Researcher: The target is a resolvase/invertase-type recombinase catalytic domain-containing protein from Pseudomonadota.

Target sequence: MTRFFSYSRVSTEEQTTDNQLLEIEAAGFTVEAHRAIVECISGKTSAMSRPMFTMLLNKLETGDTLIVTKLDRLGRDTVDVLATVATLEASGVRVYCLALGGMDLTSPAGKMTMTVLAAVAQFERDLLIERTHAGLERAKAAGVKLGRKVAYTQEQADAVKKDIQENKLSIREAARVHGVTASAVQRMLASK

Starting minibinder: DEERAARRAEMYAELKAQQKAFRRARKGGDVPDKKALLSFATLLKELLTDLIEALKSDEDASSGKVAVLIELYEEMLERVDILSKMLKESQ

Backbone model:
Amino acid sequence: MTRFFSYSRVSTEEQTTDNQLLEIEAAGFTVEAHRAIVECISGKTSAMSRPMFTMLLNKLETGDTLIVTKLDRLGRDTVDVLATVATLEASGVRVYCLALGGMDLTSPAGKMTMTVLAAVAQFERDLLIERTHAGLERAKAAGVKLGRKVAYTQEQADAVKKDIQENKLSIREAARVHGVTASAVQRMLASK
Amino acid sequence: DEERAARRAEMYAELKAQQKAFRRARKGGDVPDKKALLSFATLLKELLTDLIEALKSDEDASSGKVAVLIELYEEMLERVDILSKMLKESQ
């Protein structure tokens, strides 16, 4: 008989996991009370650093199924979620995420989805690293020292403005791409 | 339909191969150059487009469950498209 576990998480003690448990039951899963794991902890904490999640991992056995309502129950970010799902799959545990239409994240379709998400995240990281390096090289060639208030060329300022206005980058993303501080980006946006 | 599934499998295999190559290069302290990143972005956009189209042609395409997944893929496609355009314009 398949054992169903659930993991529900809230960020503050004033919140409750009852809605998550009701959603799981409404989706057709019967989870015995001792297998419904509940935790009050920040979503910014990695899955493997969450005490109740770690206890859950020790209880899970091959053939078990874990149900969560959203991906952020499985990790703090996409990379953490992917590592967590891989760990669960390696242990023979199926993982369902209700917010993704009840997708089995360990199925072939789920694996493809997780691989694509990882690929996009890695592309974004590699692009940001490449542009940060290029931005530092351009500044060095122009004789500009990083951090000086008026040290940036008009060409740099225009490129930063374009990235934010046309390419929808955040201030932090633009700062990383152009190899400057976030305050420098804000100064460039304020300049004429 | 069988041709689309075969093409998707081919794109997926190529995506995994390129990711493996990038991981290997990073262990050596290298970052993929502009040409490699643009090639990867093209492959990503093609795969995401195919996945979105396949989900939209499903009989359950209007269900809330499939709609959520379509939205996720569309968001990723838009982000890859924006980032690849930034990469093309850089010198």

Modeller: All structures and effects on binding here are inferred by computation, not observed in experiments.

Researcher: What does F22R do in the binder's first helix?

Modeller: It ranks better. F22 only grazes target D126, whereas arginine lies against Q122 and D126 and forms a salt bridge with the latter. A positive charge probably suits this polar, acidic patch better than an aromatic ring. The mutant becomes the parent sequence.

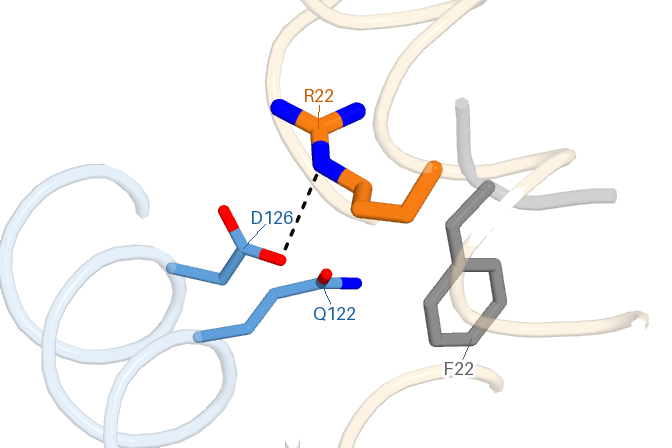
F22R beside target Q122 and D126, with the old side chain in gray, the new one in orange and target residues in blue. These views use one predicted model apiece and draw its polar contacts as dashes; the description keeps to bonds found in a majority of the models.

Researcher: And R26Q, one turn along?

Modeller: The ranking is about the same, so the parent stays. Glutamine only brushes target I129. It gives up a salt bridge to D126 but also removes a positive charge near target R125, and the effects may cancel.

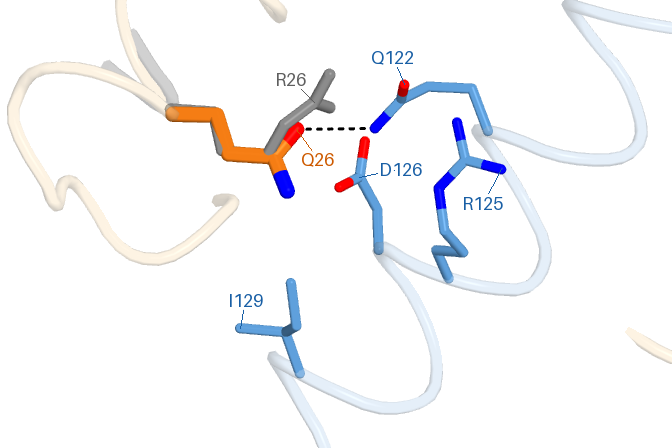
R26Q with target Q122, R125, D126 and I129.

Researcher: What about L15F in the same helix?

Modeller: The calculation disfavors it, and it is dropped. Leucine rests on target V116 and A119, while phenylalanine trades V116 for T115. Binder Q19 also loses target A119, and R22 loses Q122, suggesting that the bulkier ring disturbs how this helix sits.

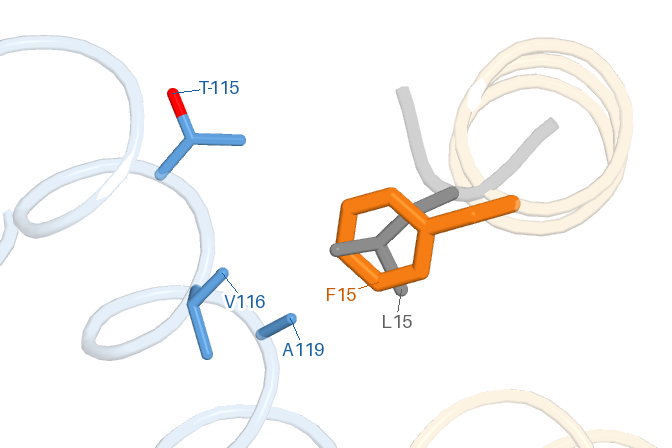
L15F with target T115, V116 and A119.

Researcher: How do L72F, M86E and L87W fare together in the third helix?

Modeller: This mutant ranks better and becomes the parent. Position 72 keeps target L100 and exchanges L117 for T113. L87 hardly reaches the target, but tryptophan lies against L127 and R131 and hydrogen-bonds to E130. Position 86 only skims R131 either way. The larger aromatic surfaces plausibly help, though no mutation is isolated.

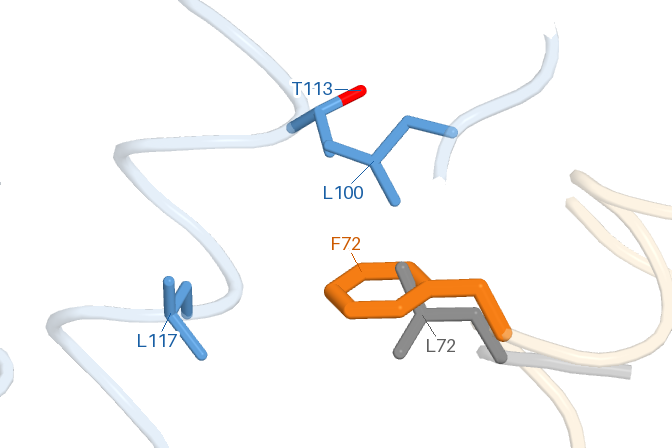
L72F with target L100, T113 and L117.

Researcher: Back in the first helix, what does Q19M do?

Modeller: It leaves the ranking essentially unchanged and is not kept. Methionine retains glutamine's contacts with target A119 and Q122 and adds A118, but the extra nonpolar contact brings no evident benefit.

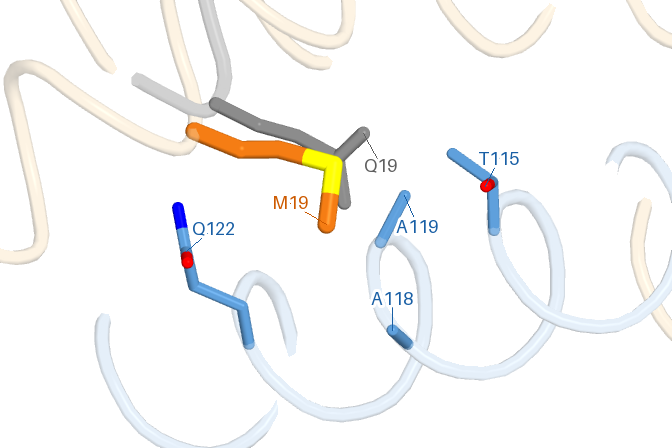
Q19M with target T115, A118, A119 and Q122.

Researcher: And the charge reversal E10R?

Modeller: The calculation is indifferent, so the parent stands. Neither side chain makes lasting contact with the target, which probably explains why the charge matters so little.

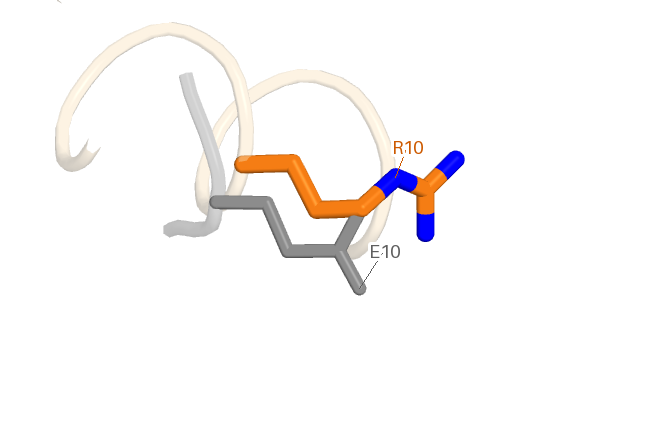
E10R, with no target residue near enough to draw.

Researcher: What happens with S84K in the third helix?

Modeller: It ranks level with the parent and is set aside. Serine is just within reach of target F123. Lysine lies against the ring but gains no salt bridge.

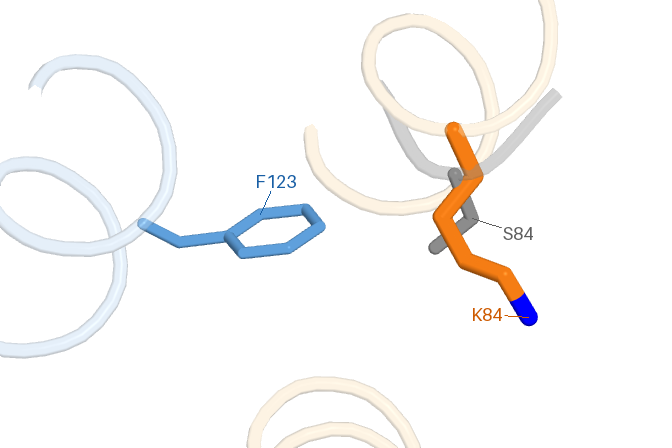
S84K with target F123.

Researcher: What about V68K, earlier in that helix?

Modeller: That is favored by the calculation and carried forward. Valine touches L100 and G101 in a target loop. Lysine meets A99 and G101 and reaches target E23 to form a salt bridge. Its long chain seems to preserve loop contact while delivering a charge to an acidic partner. Binder R26 also switches its salt bridge from target D126 to E173.

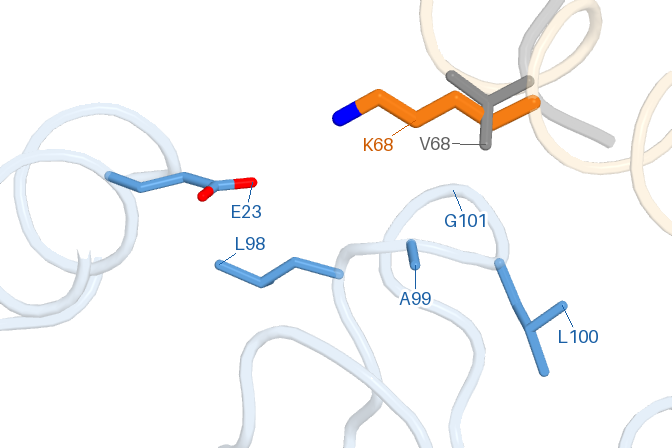
V68K with target E23, L98, A99, L100 and G101.

Researcher: How does the combination G29R, L51I and F72N do?

Modeller: It ranks far worse and is discarded. F72 contacts target L71, L100 and T113, while the small, polar asparagine retains only L100. In the binder's loop, G29 has a backbone hydrogen bond to target R176, but arginine makes no persistent contact. In the second helix, I51 settles against target M112, which leucine only grazed. Losing the ring or the loop's hydrogen bond could each be costly, and the effects cannot be separated.

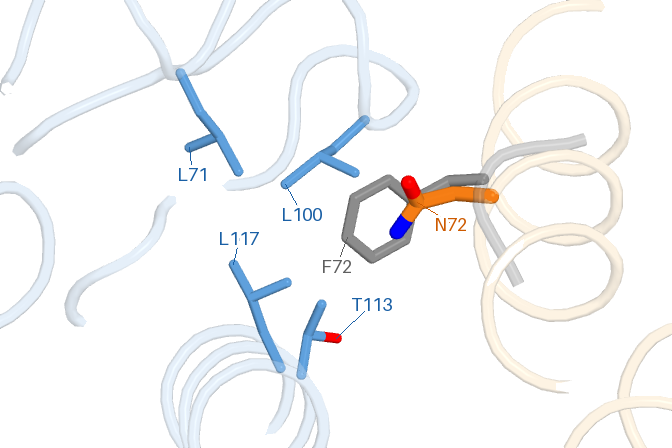
F72N with target L71, L100, T113 and L117.

Researcher: What if Q19M is paired with the loop mutation V31P?

Modeller: There is no appreciable change, and the parent remains. Methionine extends the contact at position 19 from target A119 to T115, A118 and Q122, while proline touches H133 as valine does. Again, broader contact here does not translate into a higher rank.

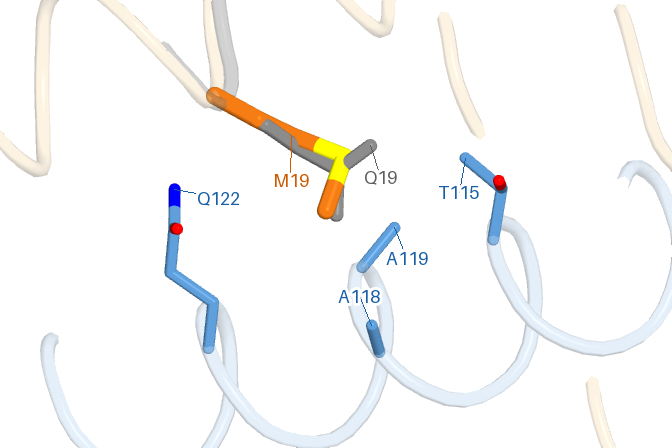
Q19M with target T115, A118, A119 and Q122.

Researcher: And binder R23A with F72H?

Modeller: The pair ranks worse, so neither is kept. R23 only brushes target Q122, and alanine has no stable contact. Histidine at 72, like asparagine, holds L100 but loses L71 and T113. That suggests a polar ring is a poor substitute in this largely hydrophobic site, although R23A may contribute.

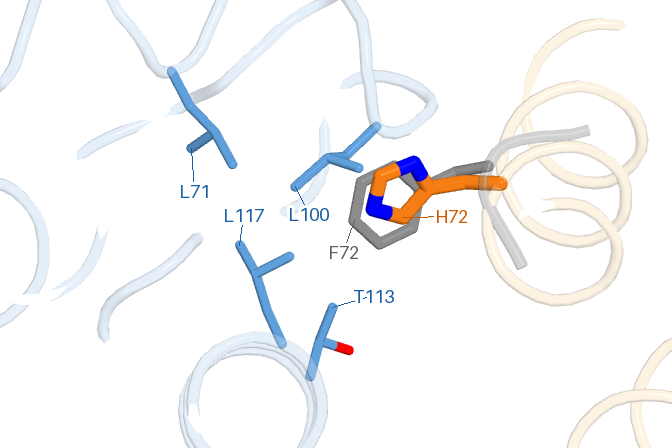
F72H with target L71, L100, T113 and L117.

Researcher: What comes of R22Y, P32G and F40M?

Modeller: They are strongly disfavored, and the parent is retained. Tyrosine still meets target Q122 and D126, but a hydrogen bond replaces the salt bridge. The loop's P32 rests against target D126, E130 and I129, and glycine loses those contacts while probably adding flexibility. In the second helix, methionine gives up F40's hold on target A119 and F123. Any of these losses could matter.

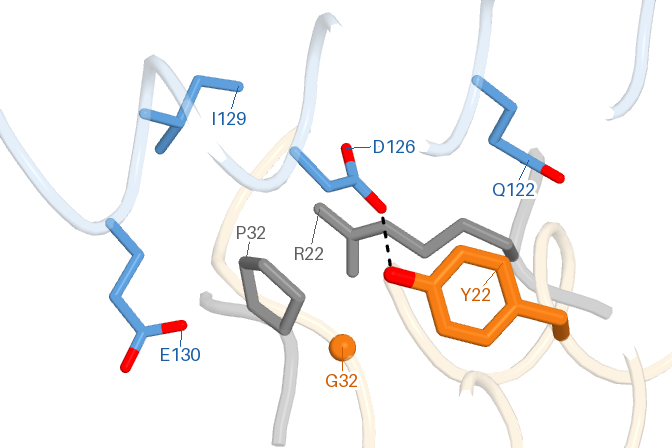
R22Y and P32G with target Q122, D126, I129 and E130.

Researcher: How about F40L with M76L?

Modeller: This mutant ranks better and is the new parent. L40 keeps target F123 but lets go of A119, and position 76 moves from target V120 to L117. Binder L15 gains target V116 and L44 gains F123, although Y12 loses its hydrogen bond to T115. The leucines may let the helices nest more comfortably, but neither can be credited alone.

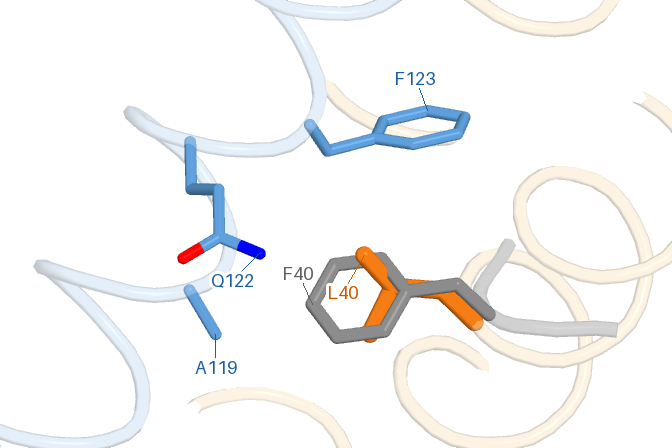
F40L with target A119, Q122 and F123.

Researcher: What do L44V, L51Y and L83I do?

Modeller: They rank far worse, and the parent is unchanged. L44 spans target A119, V120 and F123, whereas the shorter valine reaches only F123. Tyrosine at 51 presses against target M112, previously only grazed, and I83 keeps leucine's contacts with F123 and E124. The binder shifts on the target, with R22, V31 and P32 each losing contact with a partner. A gap at 44 or added bulk at 51 could be responsible.

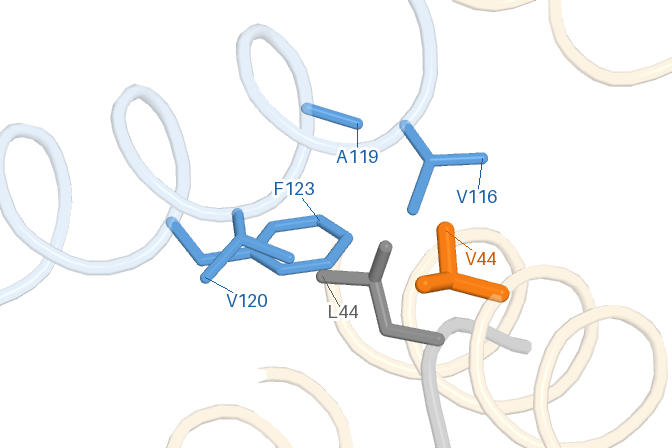
L44V with target V116, A119, V120 and F123.

Researcher: And S84V?

Modeller: It ranks about the same and is not adopted. Valine makes fuller contact with target F123 than serine, and hydrogen bonds appear from binder Y12 to T115 and binder Q91 to E130. The contacts do not explain why these gains leave the ranking flat.

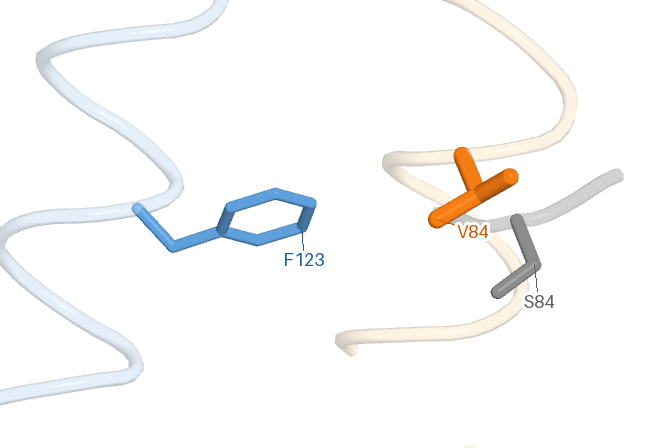
S84V with target F123.

Researcher: Which design is best overall?

Modeller: The one carrying F22R, F40L, V68K, L72F, M76L, M86E and L87W. It ranks far better than the start, and its interface is predicted with confidence.

Final sequence: DEERAARRAEMYAELKAQQKARRRARKGGDVPDKKALLSLATLLKELLTDLIEALKSDEDASSGKVAKLIEFYEELLERVDILSKEWKESQ

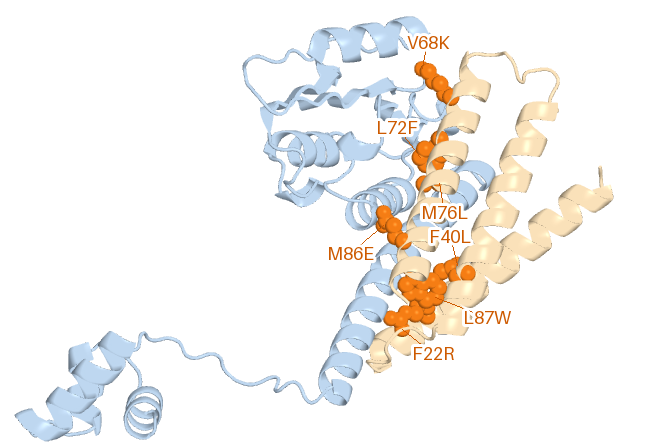
The final complex, with the target in pale blue, the binder in pale orange and side chains that differ from the start as orange spheres.

Researcher: What does this target want from a binder?

Modeller: The predictions favor a hydrophobic core against the target helix bearing V116, L117, A119, V120 and F123, supplied by binder leucines 15, 37, 40, 44, 48, 76 and 83, along with V80. They favor aromatic residues toward either end of the third helix, with F72 against target L71, L100, T113 and L117, and W87 beside L127 and E130. Around the core, they favor long, positive side chains that reach acidic partners, R22 to target D126 and K68 to target E23, the clearest gains from single mutations.

The calculation disfavors phenylalanine at binder position 15. It also disfavors mutants that put a polar residue at 72, shorten L44 or replace the loop's G29 or P32, though that evidence comes only from combinations. Extra contact at 19 or 84 and a reversed charge at 10 bring no predicted benefit.